The target is the copper chaperone PCu(A)C from Pseudoalteromonas.

Target sequence: MYKRIMSALWMLLAVQSQAAEEALTIDSVVPSHMELAFPNDAKVYPDSSDFTVLNTVLMSNDSGERFATVTLKNQSSGRRTLTQKHLLALTANGQRIMPMELSEHFNGGETLSLTLSFGESKFPLLQVYTRN

Starting nanobody, numbered sequentially along the chain: QVQLQESGGGLVQPGGSLRLSCSASGSTLNIYRMGWYRQALGKQRELVANITYSGTAKYIDSVKGRFTISRDNAKNMVYLQMNSLKPEDTAVYFCNAKAYPRRVPGEFYDYWGQGTQVTVSS

Predicted structure:
């Protein structure tokens, strides 16, 4: 029994060590309708666009790099290009940050899921949003 | 596609210094975590240092205080300054670029250079 458990533990430790350096883990689930009330919190908007956020999965790694897998829809009938200026993320300390530079083409009405990087932060992301 | 080219390796005496360079072509580095790995003869490739796209560096214990990783995203360059070199630092050094896929589903991006030999011998 111990021999098999120790062998499995060694294999798991080796795999976990490599995966943990590069692995993303899901952060706490944040309700999509959560209202936030930070002191001095003025509404800060990204550039207007035809993109709508349908779903967000917030993630990070051990280095404190913040990511979100965001499902976005181009609500228009025409082709649109999503850039970092069309999105903001709210951090748990009330900051609004853009994702790292991106350029993604959406056909009219198209829905895509994208993994976006927001850089390093000691505070997790709470939500990602657009502006119509 | 990212293509990586290392330079700056060579023969150096113990206590000496070398600066490794990694130039990238084919894409900008601003989304990549960059790293230096090394492989000594008969051993597995091991991480030496990595640096996030925002500039946070991490090192393995055996090189802390002696090696410094840095990046210049505008020039698509990554550097490894190696000071106080020891014989156990002898290895082929590889530049690496890693990124999570933008589109989902997708494969993890993982690009490697050809390596540059560093030999520390008296």
């Amino acid at each position: 029994m111990y021999k098999r458990i120790m062998s499995a533990l060694w294999m798991l430790l080796a795999v976990q060590s490599q995966a943990a350096e590069e692995a993303l883990t899901i952060d706490s689930v944040v309700p999509s309708h959560m209202e936030l009330a930070f002191p001095n919190d003025a509404k800060v908007y990204p550039d207007s666009s035809d993109f709508t956020v349908l779903n967000t999965v917030l993630m990070s790694n051990d280095s404190g790099e913040r990511f979100a897998t965001v499902t976005l829809k181009n609500q228009s009938s025409g082709r649109r290009t999503l850039t970092q200026k069309h999105l903001l993320a709210l951090t748990a300390n009330g900051q609004r940050i853009m994702p790292m530079e991106l350029s993604e083409h959406f056909n009219g009405g198209e829905t895509l899921s994208l993994t976006l990087s927001f850089g390093e932060s000691k505070f997790p992301l709470l939500q990602v949003y657009t502006r119509n | 596609q990212v293509q990586l080219q290392e330079s700056g390796g060579g023969l150096v005496q113990p206590g000496g210094s070398l600066r490794l360079s990694c130039s990238a072509s084919g894409s900008t580095l601003n989304i990549y975590r960059m790293g230096w790995y090394r492989q000594a003869l008969g051993k597995q490739r091991e991480l030496v240092a990595n640096i996030t796209y925002s500039g946070t560096a991490k090192y393995i214990d055996s090189v802390k205080g002696r090696f410094t990783i840095s990046r210049d995203n505008a020039k698509n360059m990554v550097y490894l300054q190696m000071n106080s070199l020891k014989p156990e630092d002898t290895a082929v050094y590889f530049c690496n670029a890693k990124a999570y896929p933008r589109r989902v589903p997708g494969e993890f991006y993982d690009y490697w250079g050809q390596g540059t030999q560093v030999t520390v011998s008296s």

Every structure and binding outcome here comes from prediction, and nothing was measured.

## Design 1: R33K+R102K

Binder R33, in CDR1, forms a salt bridge with target E65. Binder R102, in CDR3, bridges to target E104, packs against L102 and L114, and hydrogen-bonds to the T115 backbone. Carrying R33K+R102K, the modelled complex appears far more stable than the starting one, and it becomes the running best.

K33 keeps its salt bridge, while K102 keeps only a backbone-to-backbone bond with T115. The binder shifts, bringing its Y32 against target E65 and F67 and pairing its K58 with target E120. This new seating may outweigh the lost contacts, though neither lysine can be credited alone.

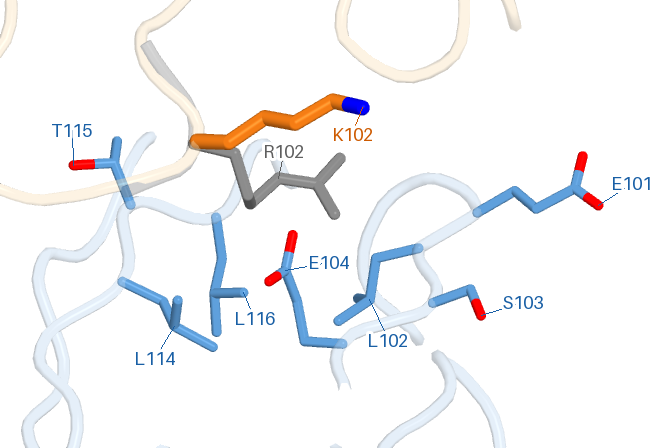
R102K near target E104, L114 and T115, with the old side chain in gray, the new in orange and target residues in blue. Only one of the repeated predictions is pictured each time, with dashes for its possible hydrogen bonds; the text follows the consensus of the predictions, so the two can differ.

## Design 2: Y32A+Y53F+K98Y

Binder Y32 rests on target E65 and F67, Y53 in CDR2 rests on M100, and K98 in CDR3 grazes E21. The predicted effect of these substitutions is to weaken binding greatly.

No reliable binding arrangement emerges. Losing the ring that covers F67 is a plausible cause, but the lost hydroxyl at 53 or charge at 98 could also matter.

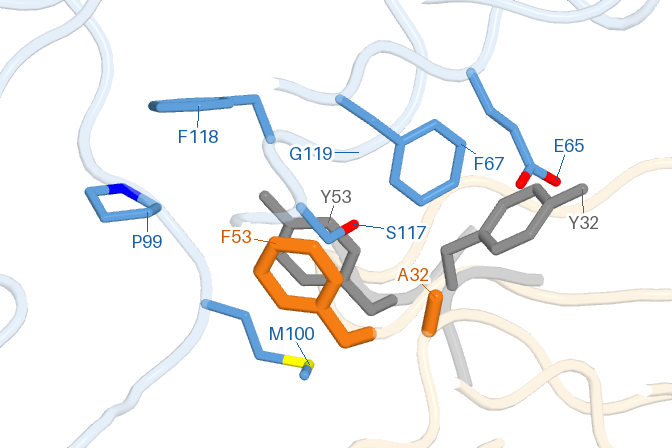
Y53F and Y32A beside target E65, F67 and M100.

## Design 3: N30F+F108I

Binder N30 in CDR1 only brushes target M100, while F108 in CDR3 lies against L24 and F67. In a word, the prediction for N30F+F108I is worse, and by a wide margin.

F30 packs on M100, and I108 retains the old ring's partners. However, the binder moves, and its Y100, R103 and V104 lose their packing on target M100, L112 and S113, respectively. The added hydrophobic contact may come at the expense of CDR3's fit.

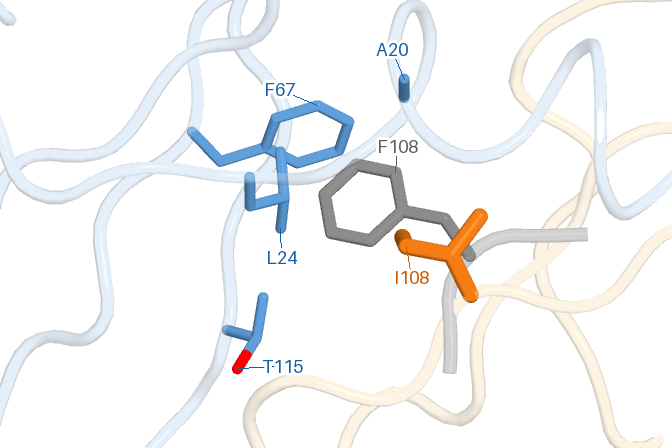
F108I beside target L24 and F67.

## Design 4: Y53W+K102R

Binder Y53 touches only target M100, and K102 holds T115 through the backbone. Swapping in Y53W+K102R is expected to give a stronger binder, and this design becomes the running best.

W53 spreads across target P99, M100, S117, F118 and G119 and hydrogen-bonds to S117. The broad indole probably suits this patch, offering both a nonpolar face and a hydrogen-bond donor. The restored R102 regains its salt bridge with target E104 and bonds to the E101 backbone, and binder K33 now also pairs with target E22. Either substitution could contribute.

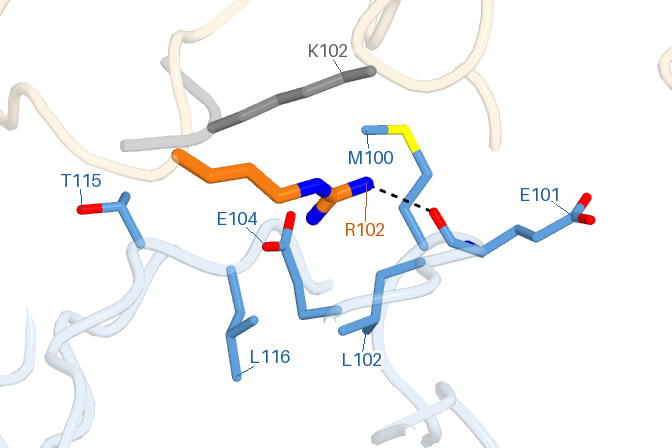
K102R near target E101, L102, E104 and T115.

## Design 5: K98R+Y109N+Y111A

Binder K98 lightly touches target Q18 and E22, whereas Y109 and Y111 in CDR3 have no lasting contact. With these substitutions, the modelled complex appears far less stable than the running best.

The prediction yields no trustworthy placement, which the contacts do not explain. The tyrosines may support the shape of CDR3, or arginine may fit poorly at its base.

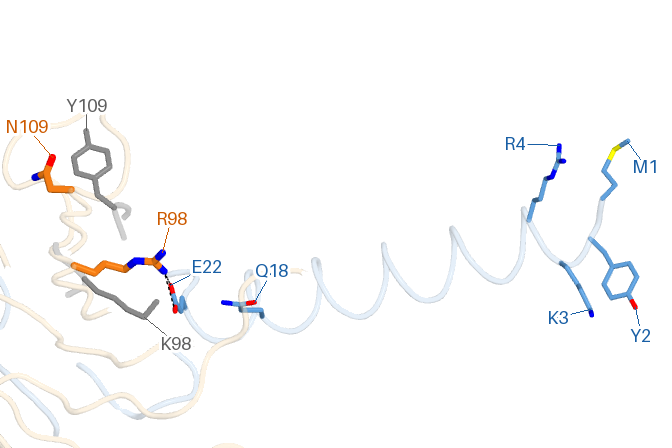
K98R and Y109N with target M1 to R4, Q18 and E22.

## Design 6: K58V+R103A+F108R

Binder K58 in CDR2 bonds to the backbone of target S63 and forms a salt bridge with E120. Binder R103 pairs with target E104, and F108 has no steady partner in the running best. Together, the substitutions are predicted to weaken binding severely.

The binder finds no dependable position. Valine and alanine are short and nonpolar, so they probably give up the hold on both glutamates, although F108R may share the blame.

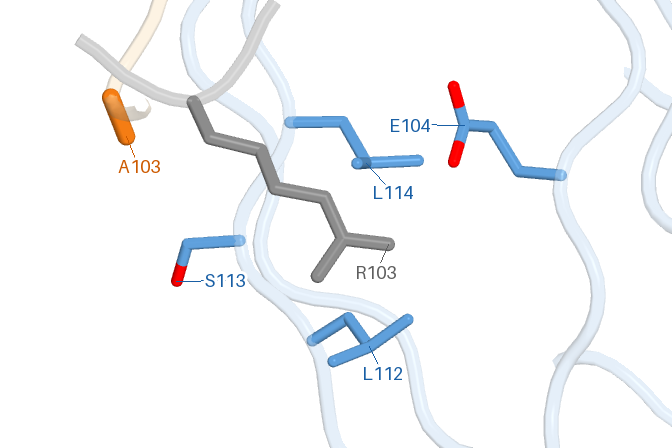
R103A, laid onto the earlier design's pose, near target E104 and L114.

## Design 7: T52N+V104R

Binder T52 in CDR2 just reaches target E65, and V104 in CDR3 makes no consistent contact. The computed verdict on T52N+V104R is better, making this the running best.

N52 packs against target G119 and E120, and binder Y32 returns to target E65. R104 finds no steady partner. The new packing may explain the gain, but extra positive charge near an acidic surface could also help.

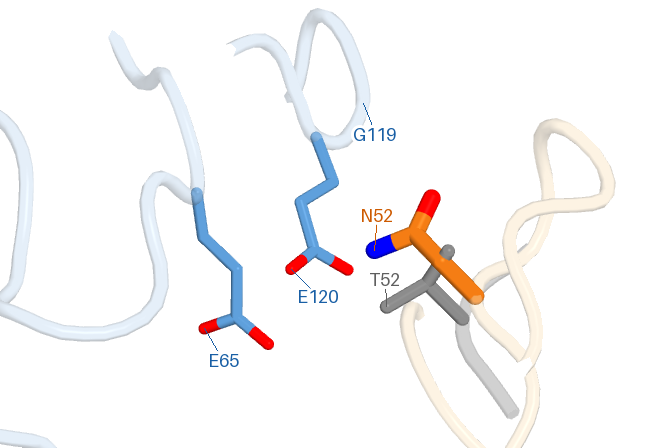
T52N near target E65, G119 and E120.

## Design 8: N30E+A57T

Binder N30 skims target M100, and A57 in CDR2 has no regular contact. Swapping in N30E+A57T is predicted to leave a much weaker binder.

Neither new side chain engages the target, yet the binder shifts and its Y32 loses target E65, F67 and M100. Repulsion between E30 and the target's glutamates is one possibility, though the contacts do not establish it.

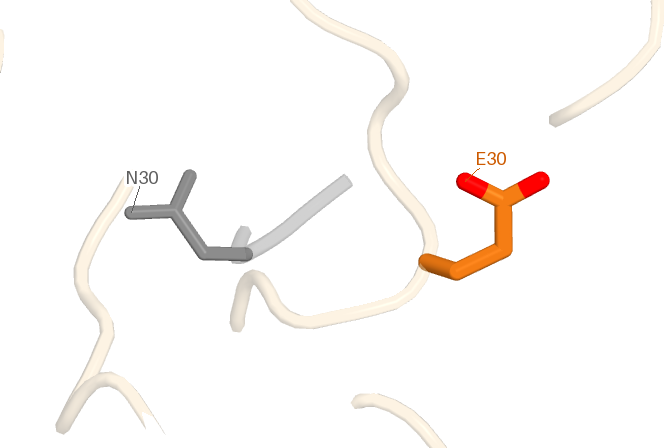
N30E, with the old binder laid onto the new pose and no target residue close enough to draw.

## Design 9: L29W+R102L

Binder L29 in CDR1 grazes target M100 and E101. Binder R102 packs on target L102, E104 and L114, with a salt bridge to E104 and a backbone bond to T115. Carrying L29W+R102L, the modelled complex appears about as stable as the running best, which stays in place.

W29 remains peripheral. The binder's new leucine loses the salt bridge but still touches target E104 and keeps the T115 bond. Lysine kept that bond too, suggesting that the backbone matters more here than the charge.

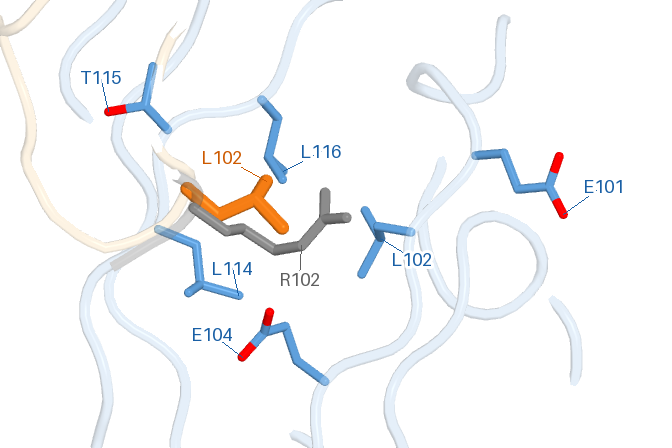
R102L near target E104, L114 and T115.

## Design 10: N52T+W53Y

Binder N52 lies against target G119 and E120, while W53 covers P99, M100 and S117 through G119. Returning both to their starting residues is expected to weaken binding.

T52 packs only on E120. Y53 hydrogen-bonds to target E101 but keeps just M100 from the tryptophan's patch, and binder K58 loses target S63. The smaller footprint of CDR2 is the likely cost.

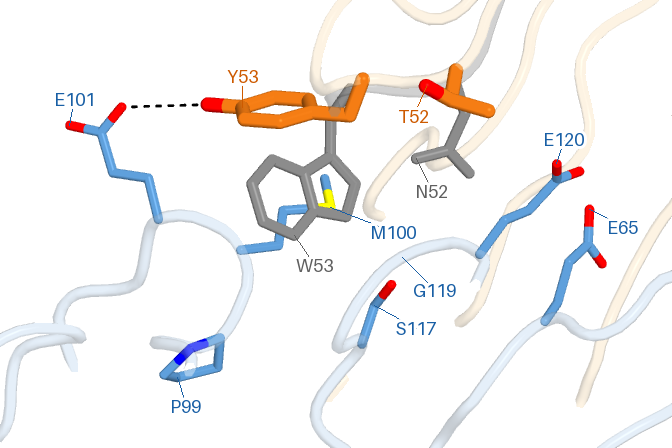
W53Y and N52T near target M100, E101, G119 and E120.

## Design 11: L29V+Y111H

Binder L29 sits at the fringe of target M100 and E101, and Y111 has no persistent contact. In a word, the prediction for L29V+Y111H is neutral, and the running best is retained.

V29 touches the same residues just as lightly, and H111 stays unengaged. With valine and tryptophan both tolerated, size seems to matter little at position 29.

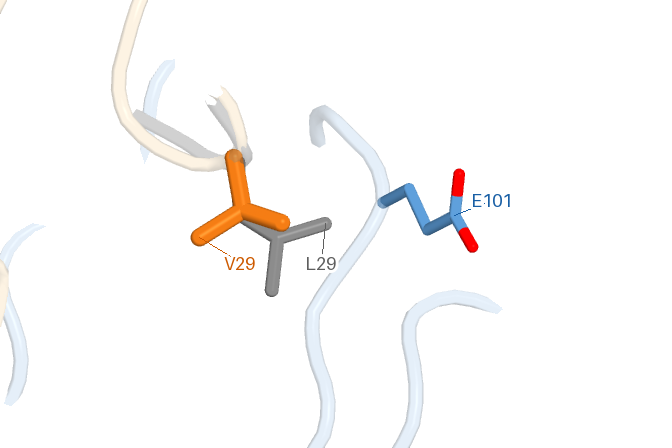
L29V beside target E101.

## Design 12: N30I+W53L+G106V

Binder N30 barely meets target M100, W53 spans the patch around M100 and S117, and G106 in CDR3 has no stable contact. These substitutions are predicted to leave a far weaker binder.

V106 gains packing on target L24, M59 and T115, but I30 has no steady partner and L53 keeps only M100. Binder Y32 and Y100 also come off target M100. Leucine has neither the indole's breadth nor its donor, a likely loss, though replacing glycine may also strain CDR3.

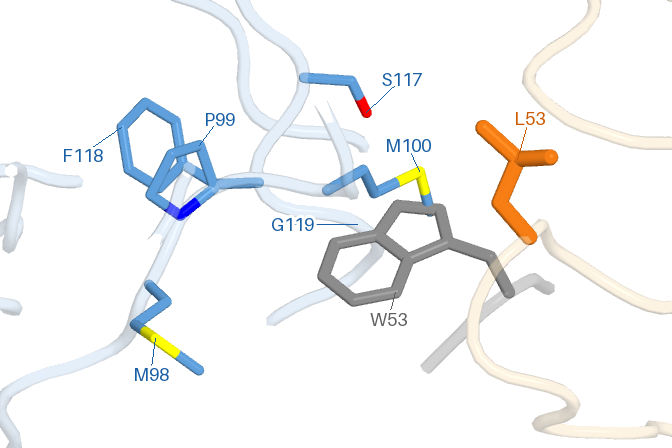
W53L beside target P99, M100 and S117 to G119.

## Design 13: F108E+Y111Q

Binder F108 packs against target L24 and F67 in the running best, while Y111 makes no steady contact. With F108E+Y111Q, the modelled complex appears much less stable.

No convincing arrangement is found. A carboxylate is a poor partner for leucine and phenylalanine, so F108E is the likelier cause, although Y111Q is not tested alone.

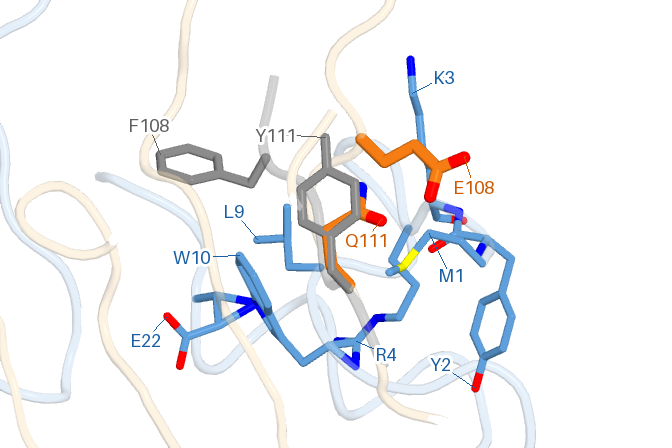
F108E and Y111Q, laid onto the earlier design's pose, with target residues including L9, W10 and E22.

## Design 14: T56W+Y100E

Binder T56 in CDR2 touches target E120. Binder Y100 in CDR3 packs on target F67, M100, T115 and S117 and bonds to the S117 backbone. The computed effect of T56W+Y100E is to weaken binding sharply.

W56 still touches only E120. E100 keeps M100 and the S117 bond and reaches L116, but loses F67 and T115. Putting a charge in place of a ring on this largely nonpolar surface probably hurts, and the bulk of W56 may add to the cost.

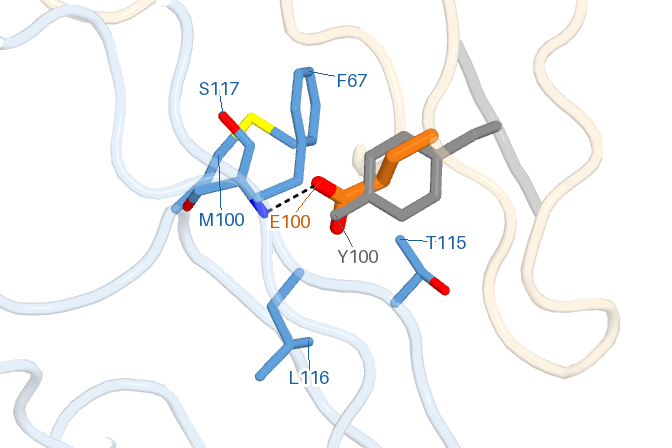
Y100E near target F67, M100, T115 and S117.

## Design 15: Y100F+P101N+R103Y

Binder Y100 lies on target F67, M100, T115 and S117, with a hydrogen bond to the last. Binder P101 has no steady contact, and R103 forms a salt bridge with target E104. The predicted verdict on these substitutions is better, and they are carried forward.

F100 keeps the ring's packing without the hydrogen bond, and N101 brushes target T115. Y103 hydrogen-bonds to target E104 and packs on it and L114, while binder R102 loses its E104 salt bridge. Packing combined with a neutral hydrogen bond may serve better here than ion pairs, though the substitutions cannot be separated.

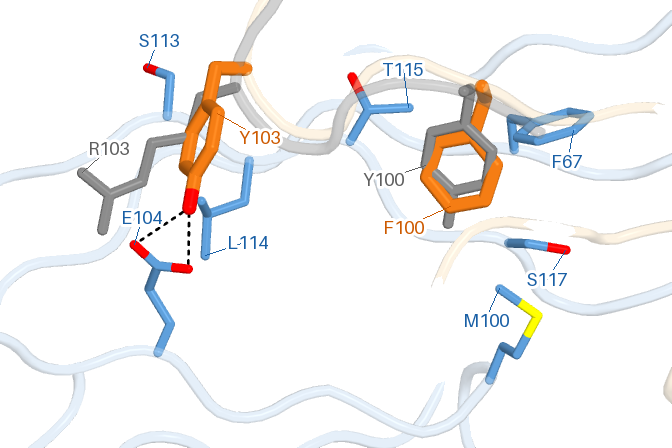
Y100F and R103Y near target F67, M100, E104 and L114.

## What the predictions favor

Design 15 is the best overall, with predicted binding far stronger than the starting nanobody's and a confidently modelled interface. It carries R33K+T52N+Y53W+Y100F+P101N+R103Y+V104R.

Final sequence: QVQLQESGGGLVQPGGSLRLSCSASGSTLNIYKMGWYRQALGKQRELVANINWSGTAKYIDSVKGRFTISRDNAKNMVYLQMNSLKPEDTAVYFCNAKAFNRYRPGEFYDYWGQGTQVTVSS

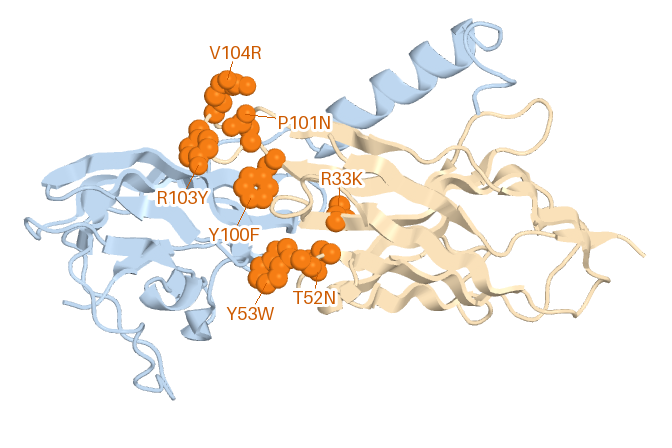
The final complex, with the target in pale blue, the binder in pale orange and side chains that differ from the start as orange spheres.

The predictions favor aromatic side chains over the target's nonpolar patches: binder Y32, F100 and F108 around target F67, and binder W53 across target P99, M100, F118 and G119, with a bond to S117. They also favor lysines facing glutamates, with binder K33 meeting target E22 and E65 and binder K58 meeting target E120. In CDR3, position 102 supplies a backbone bond to target T115 and tolerates several side chains, while tyrosine at 103 suits target E104 and L114. Positions 29 and 102 offer the most freedom.

Because the substitutions come in groups, the warnings are inferences. The predictions disfavor glutamate at binder positions 30, 100 and 108, large hydrophobic residues at 30, smaller side chains at 32 and 53, and removing the polar contacts of 58 and 103 together.